Target, histidine triad nucleotide-binding protein: MCDCIFCKIVKGDIPSPRLYEDENFIVIRDINPLCKVHDLIITKKHIKSVNEIEKEDEKVFASLFTVAKKIAALENMSESGYRVVVNSGKDSGQAVPHFHAHVLGGEDLKGKLQGM
Starting nanobody, with residues counted straight along the chain: QVQLVESGGGVVQPGRSLRLSCAASGSLSSINFIGWYRQAPGKQRELVASIIIKIDLTNYADSVKGRFTISRDNSKNTMYLQMNSLKPEDTAVYYCYAVRFGGGYYYDGDIKIYWGQGTQVTVSS

Predicted structure:
Amino acid sequence: MCDCIFCKIVKGDIPSPRLYEDENFIVIRDINPLCKVHDLIITKKHIKSVNEIEKEDEKVFASLFTVAKKIAALENMSESGYRVVVNSGKDSGQAVPHFHAHVLGGEDLKGKLQGM
Amino acid sequence: QVQLVESGGGVVQPGRSLRLSCAASGSLSSINFIGWYRQAPGKQRELVASIIIKIDLTNYADSVKGRFTISRDNSKNTMYLQMNSLKPEDTAVYYCYAVRFGGGYYYDGDIKIYWGQGTQVTVSS
Repeated sequence: MCDCIFCKIVKGDIPSPRLYEDENFIVIRDINPLCKVHDLIITKKHIKSVNEIEKEDEKVFASLFTVAKKIAALENMSESGYRVVVNSGKDSGQAVPHFHAHVLGGEDLKGKLQGM
Repeated sequence: QVQLVESGGGVVQPGRSLRLSCAASGSLSSINFIGWYRQAPGKQRELVASIIIKIDLTNYADSVKGRFTISRDNSKNTMYLQMNSLKPEDTAVYYCYAVRFGGGYYYDGDIKIYWGQGTQVTVSS
């Protein structure tokens, strides 16, 4: 729980640039971006995946897309468009067992990120 | 394998400038983040400025935005923190740092974090 890489980043044990932070989320850049803008919205609470969201967590996730909207504005993608992707479990390619949503854009994504 | 040595700290009056240097020995080719961190007595550590090396993207803490500039000179394997319009609240020990994720992505247990020894910056009030 406290040992995963995103927990360490949330706690500040690993110095990582933060694009945005509030009481429920931090936002950082993906270090291997798949496109021009590739950001990660990461829950401060260690929730392993969508399948681990509990009823009491629902109010945290109520603002997920509000944060995505803010990130898109900060990245100048509000008009051009962006994709929000959440992977859950092994077959989706979820690499870190800590809930995160990808915000992708800054270029035309049609035909580039199939199956992400 | 990476050693970091800071220099350029000192005592200055408010409103003045300082430039910190961080010389690296060893290769930065596999480093994901570099930057500057500070800690004032009795306060939590603060990430001041950073560069995501792969995309050459700089980021700053809100407290220093517009006043501090991070830069690097790859030919000298050195990064810099230009600190303008210094305030008493900027008083701290400043550390340069480097972070490497083994395997090139966020994996537990493969992370290397390199710290300098720190350089004191004191802004007299």

Read every statement about binding here as a prediction, because the structures and the outcomes are all computed and none is measured.

The first candidate takes the starting nanobody as the reference and carries two swaps, F33W in CDR1 and Y105V in CDR3. In the reference, F33 lies against the target's S16, P17 and I31, while Y105 hydrogen-bonds to the target's D30 and also touches I31 and N32. What happens when one aromatic grows and the other gives way to a small greasy residue?

Prediction: the candidate ranks worse, and the reference stays as it is. The model places neither W33 nor V105 reliably, so there are no new contacts to read. V105 cannot offer the hydroxyl that Y105 has, and W33 is bulkier than F33; either change may contribute, and the pair cannot be separated.

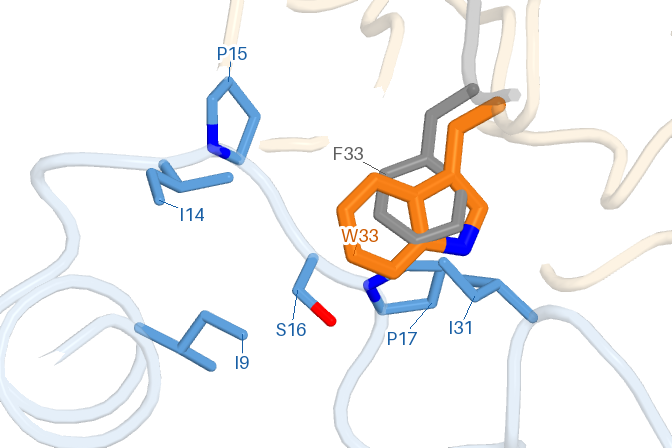
F33W in close-up near the target's P15, S16, P17 and I31, with the old side chain in gray, the new one in orange and the target's residues in blue. Only one of the repeated predictions is pictured each time, with dashes for its possible hydrogen bonds; the text follows the consensus of the predictions, so the two can differ.

The next candidate pairs I55Y in CDR2 with Y107S in CDR3. I55 rests on the target's R29, a strand residue, and Y107 has no lasting contact with the target. Does a larger, partly polar side chain at 55 help, alongside a much smaller one at 107?

Prediction: the pair is predicted to strengthen binding, and this candidate becomes the reference. Y55 keeps R29, adds the target's P33, and its side chain hydrogen-bonds to the backbone of D30. S107 now touches A95. Nearby, Y105 trades its hydrogen bond to D30 for one to N32, and G104 loses a backbone hydrogen bond to N32. Tyrosine's mix of ring and hydroxyl probably suits this partly polar stretch, though S107 may share the credit.

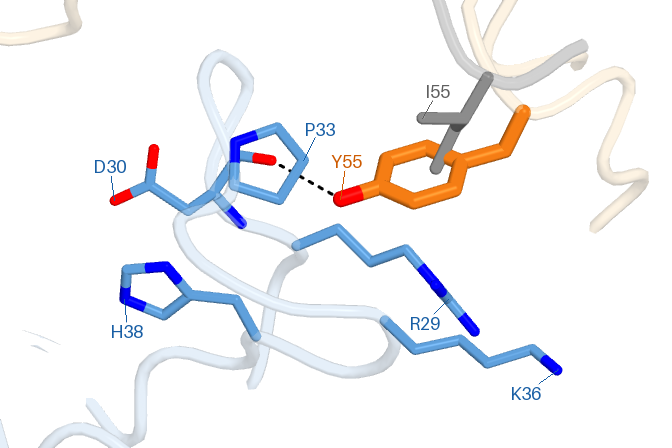
I55Y in close-up beside the target's R29, D30 and P33.

Y55 now touches the target's R29 and P33 and hydrogen-bonds to the backbone of D30. Can a still larger aromatic do the same job, with Y55W as the only swap?

Prediction: computed binding goes down by a large margin, so Y55 stays in the reference. The model gives W55 no dependable position. As this swap stands alone, the loss belongs to it: tryptophan is bulkier and lacks tyrosine's hydroxyl, and either difference could be to blame.

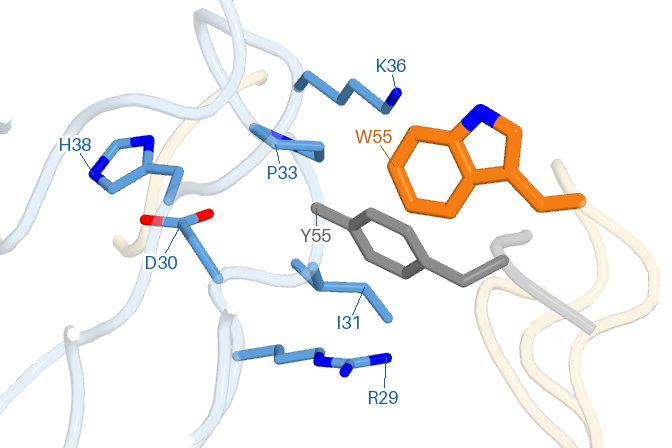
Y55W in close-up beside the target's R29, D30, I31 and P33.

Two neighbors in CDR3 change together in the next candidate, Y106L and S107V. Y106 is deeply engaged: it touches the target's I5, F6 and I9 on a helix, I28 and L40 on strands, and D30 and I31 in a loop, and its side chain hydrogen-bonds to the backbone of R29. S107 touches only A95. Is a greasy side chain enough at 106?

Prediction: the candidate ranks worse, and the reference is unchanged. L106 touches only A95, and V107 holds nothing steadily. Y105 moves onto I5, F6 and D30 but gives up N32. The likely reason is that leucine has neither the aromatic ring nor the hydroxyl that Y106 brings to this site, although S107V changes at the same time.

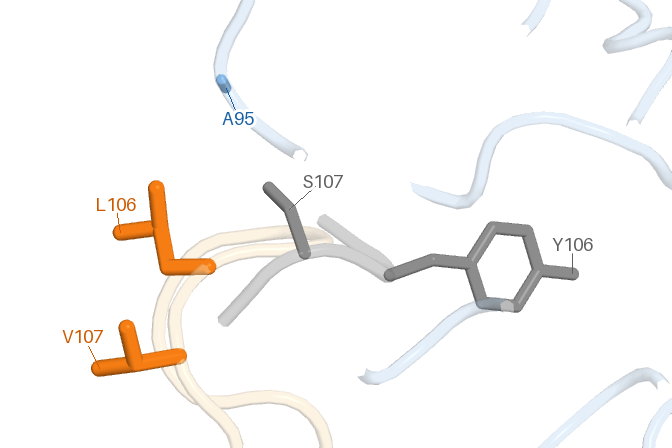
Y106L and S107V in close-up near the target's A95, with the old binder laid onto the new pose.

The next candidate joins S50V in CDR2 to Y105L in CDR3. S50 touches the target's P17, and Y105 both touches N32 and hydrogen-bonds to it. How does the interface take two greasier side chains?

Prediction: this pair is expected to hurt binding, and the reference holds. V50 still meets P17, and L105 still meets N32, but without the hydrogen bond. A greasy side chain may be a poor match for the polar N32; the part played by V50 stays unknown.

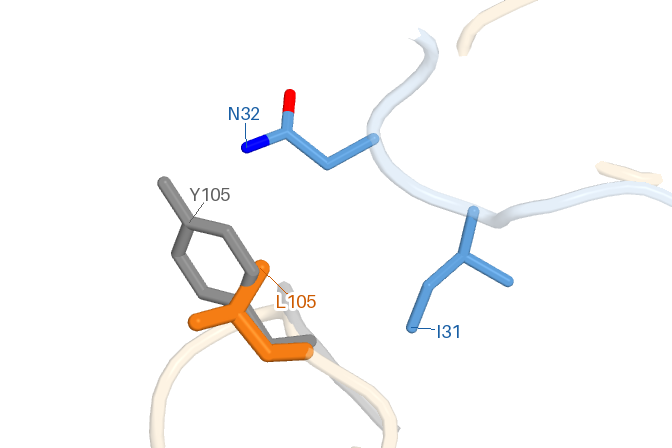
Y105L in close-up beside the target's I31 and N32.

I111, in CDR3, sits against the target's I5 and I14. What does trimming it slightly do, with I111V as the only swap?

Prediction: computed binding goes up, and the reference now carries V111. The new side chain touches the same two residues, I5 and I14, while the binder's Y37 loses contact with P15. These contacts do not explain the gain. Valine is a little smaller and just as greasy, so a slightly easier fit is possible, but no more than that.

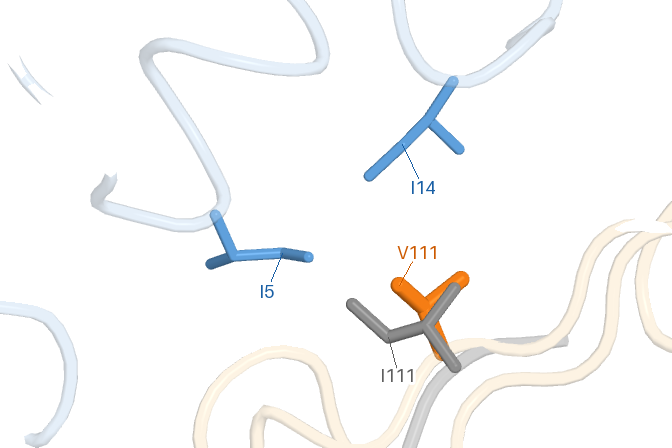
I111V in close-up beside the target's I5 and I14.

I52S in CDR2 and Y105F in CDR3 come together next. I52 touches the target's P17 and R29; Y105 touches N32 and hydrogen-bonds to it. One swap removes grease and the other removes only a hydroxyl, so where does the balance fall?

Prediction: the candidate ranks worse and is not carried forward. S52 merely grazes P17 and no longer reaches R29, while F105 keeps its contact with N32 but not the hydrogen bond. Serine is probably too short to replace isoleucine's greasy surface at 52, and F105 may add to the loss.

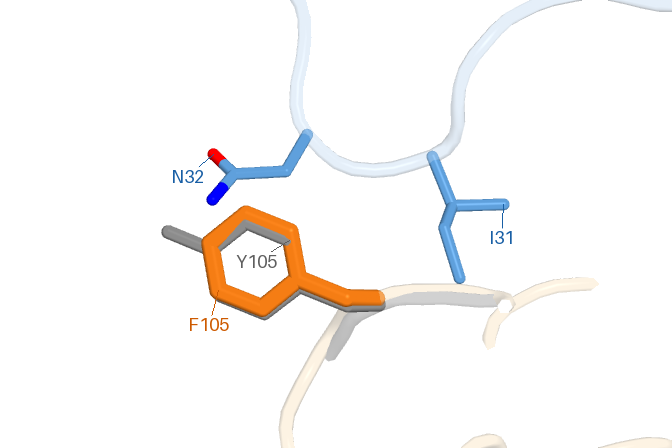
Y105F in close-up beside the target's I31 and N32.

Next, V99Y and Y105W enlarge two CDR3 side chains at once. V99 touches the target's P15, and Y105 has its contact and hydrogen bond with N32. Do bigger aromatics bring a better grip?

Prediction: together they are predicted to weaken binding, and the reference stays. Y99 actually gains contacts, touching I14, P15 and I31 and hydrogen-bonding through its side chain to the backbone of P15. W105 leaves N32 for L34, L40 and M116, with a hydrogen bond from its own backbone to D30. The whole binder shifts, and Y55 comes away from R29. The added bulk may force that shift, at a cost the new contacts do not repay.

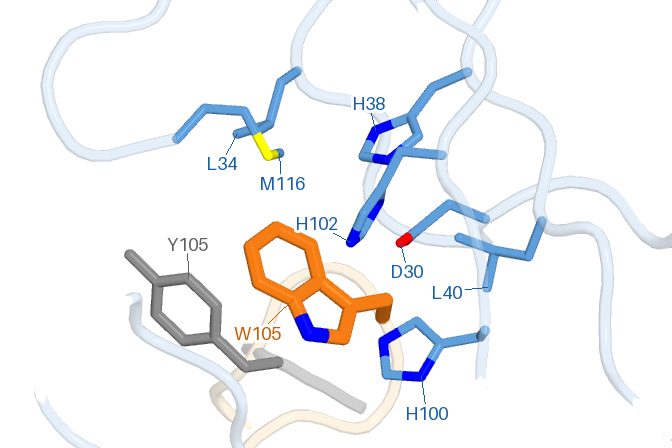
Y105W in close-up near the target's D30, L34, L40 and M116, with the old binder laid onto the new pose.

Position 33 returns in the next candidate, which combines F33Y in CDR1 with Y105S in CDR3. F33 lies on the target's S16, P17 and I31, and Y105 still has N32. Can a hydroxyl gained at 33 sit well with a ring lost at 105?

Prediction: the candidate ranks better and becomes the reference. The side chain of Y33 hydrogen-bonds to the backbone of P15, and it touches P15, S16 and I31. S105 only brushes I31 and N32. Y55 now meets N32 instead of R29, and I52 swaps P17 for I31. Y33 plausibly helps by adding a polar contact while staying aromatic, but the pair is not separated, so S105 may matter too.

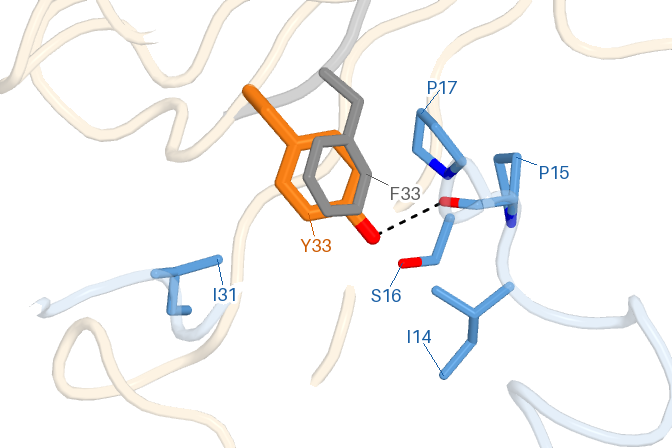
F33Y in close-up beside the target's I14, P15, S16, P17 and I31.

The following candidate makes two side chains more polar, with L57T in CDR2 and Y97N in CDR3. L57 hardly reaches the target, grazing P33, while Y97 sits on P15. Does the interface tolerate this?

Prediction: the pair is expected to hurt, and the reference is kept. T57 touches R29 and N97 still touches P15, yet Y33 loses its hydrogen bond to the backbone of P15, and R45 loses one to the backbone of G12. N97 has no aromatic ring to lay against the proline, which may be part of the problem.

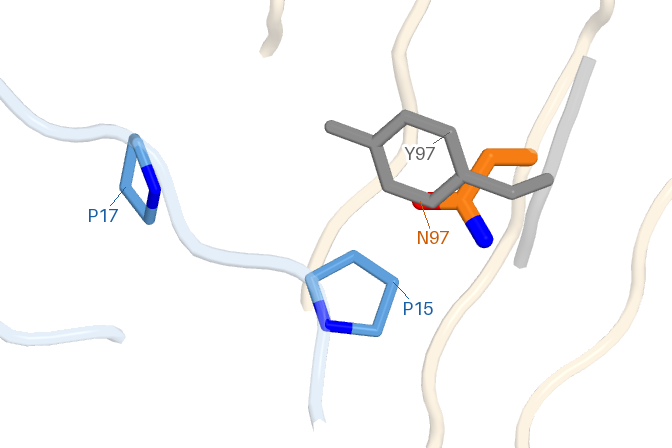
Y97N in close-up beside the target's P15 and P17.

Y97 faces another swap, Y97D, this time with F101H, also in CDR3. Y97 touches the target's P15, and F101 lies among three greasy residues, I5, I14 and I31. What follows when a charge and a more polar ring arrive there?

Prediction: computed binding falls far below the reference, which stays in place. Neither D97 nor H101 settles into a trustworthy position. Charge and polarity are probably unwelcome against such greasy neighbors, but the two swaps cannot be told apart.

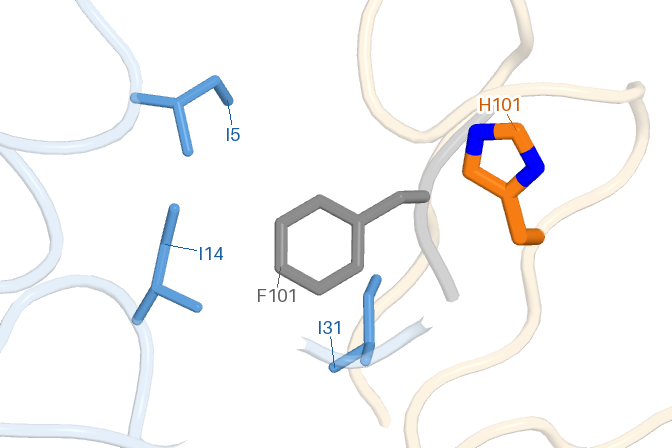
F101H in close-up beside the target's I5, I14 and I31, with the variant laid onto the earlier design's pose.

L57 and F101 change again, now as L57I and F101Y. L57 still only grazes the target's P33, and F101 still touches I5, I14 and I31. Do these gentler swaps matter?

Prediction: they are predicted to strengthen binding, and the reference now holds I57 and Y101. I57 touches R29, while Y101 keeps all three of its isoleucines. The new R29 contact may help, but T57 makes it as well in a candidate that ranks worse, so the contacts leave much of the gain unexplained.

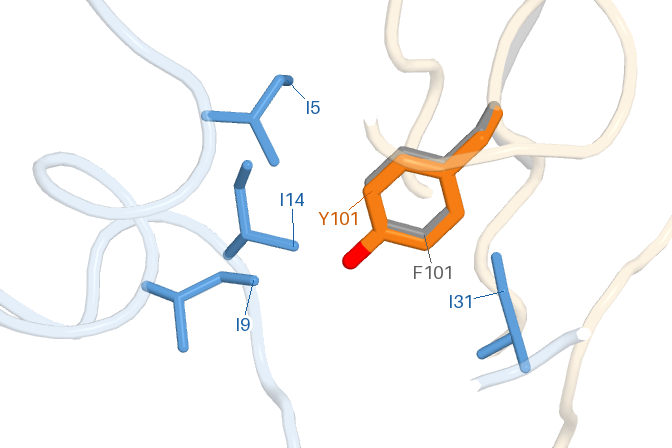
F101Y in close-up beside the target's I5, I9, I14 and I31.

The next candidate brings I53V in CDR2 and G109D in CDR3. I53 has no steady contact with the target, and G109 just grazes I5 and K8. Can a negative charge settle in beside that lysine?

Prediction: the candidate ranks worse, and both swaps are dropped. V53 still touches nothing steadily. D109 lands on I5 rather than K8, and Y33 loses its hydrogen bond to the backbone of P15. An acidic side chain against a greasy isoleucine is a poor match, which may explain part of the loss.

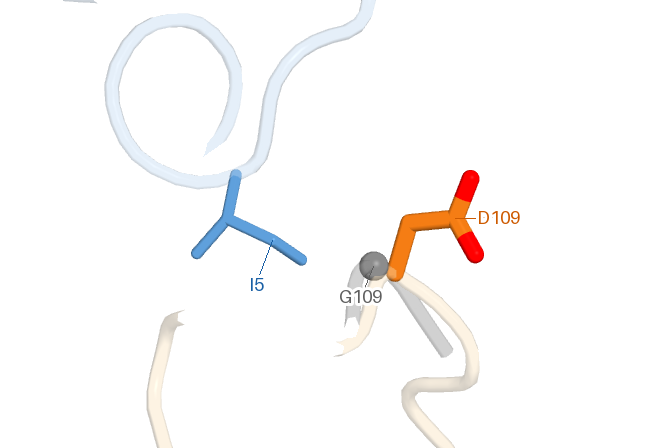
G109D in close-up beside the target's I5.

I52, in CDR2, touches the target's R29 and I31. Does it matter which greasy residue of that size stands there, with I52L as the only swap?

Prediction: hardly at all; computed binding stays about level, and the reference keeps I52. L52 holds I31 but leaves R29, while N59 gains a hydrogen bond to R29 and Y33 loses its bond to the backbone of P15. Leucine and isoleucine are alike in size and greasiness, which fits the near tie.

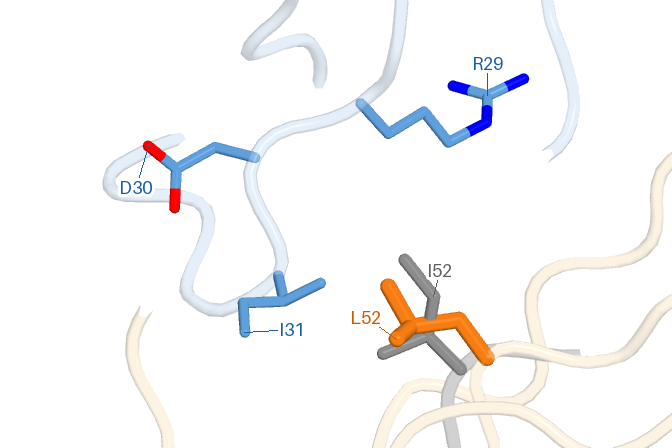
I52L in close-up beside the target's R29, D30 and I31.

G109D appears once more, now beside D108A in CDR3. D108 has no steady contact with the target, and G109 only grazes I5 and K8. Does removing one acid make room for the other?

Prediction: the pair is predicted to weaken binding severely, and the reference remains. A108 touches I5 and K8, but D109 finds no steady partner. Y106 moves onto A95 and V96 and lets go of F6 and I9, and G104 loses its backbone hydrogen bond to N32. The disturbance around Y106 is the likeliest reason, whichever swap causes it.

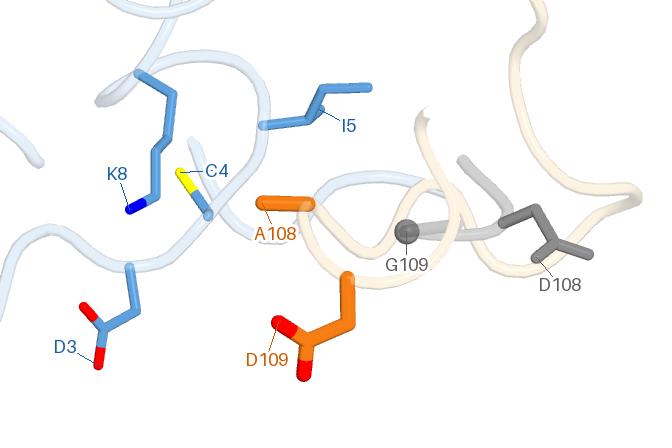
D108A and G109D in close-up near the target's D3, C4, I5 and K8, with the old binder laid onto the new pose.

Which design stands at the end? It is the reference that carries F33Y, I55Y, L57I, F101Y, Y105S, Y107S and I111V, and it ranks far better than the starting nanobody: QVQLVESGGGVVQPGRSLRLSCAASGSLSSINYIGWYRQAPGKQRELVASIIIKYDITNYADSVKGRFTISRDNSKNTMYLQMNSLKPEDTAVYYCYAVRYGGGSYSDGDVKIYWGQGTQVTVSS

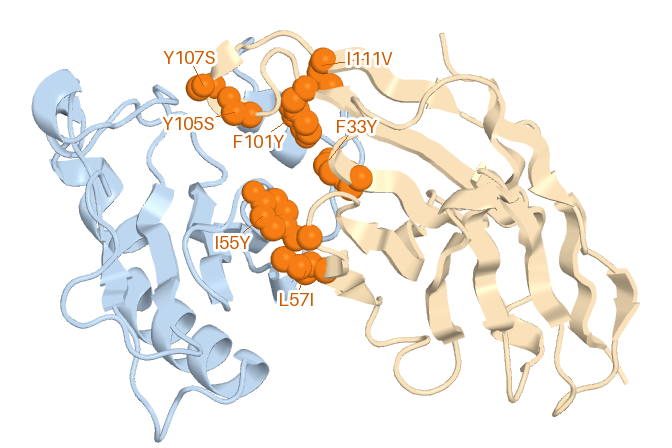
The whole final complex, with the target in pale blue, the binder in pale orange and the side chains that differ from the start as orange spheres.

What, then, does this target want from a binder? The predictions favor a CDR3 that brings aromatic and greasy side chains to the target's I5, I14, P15 and I31, helped by CDR1 and CDR2. Y106 has the widest reach, and a ring with a hydroxyl looks valuable there, though leucine is tried only alongside another swap. Position 101 favors phenylalanine or tyrosine among the isoleucines, and 97 favors tyrosine on P15; the polar or charged replacements there all rank worse, always in pairs.

At 55 the evidence is firmer: tyrosine suits the site, and tryptophan alone costs a great deal. Tyrosine also looks good at 33, where its side chain can bond to the backbone of P15. Position 52 accepts isoleucine or leucine, and 111 prefers valine to isoleucine, both shown by single swaps.

Position 105 is a caution against simply adding grease or bulk: valine, leucine, phenylalanine and tryptophan all sit in candidates that rank worse, while serine sits in one that ranks better, each time with a partner swap. It also seems wise to leave G109 alone, since both candidates with aspartate there are predicted to lose binding.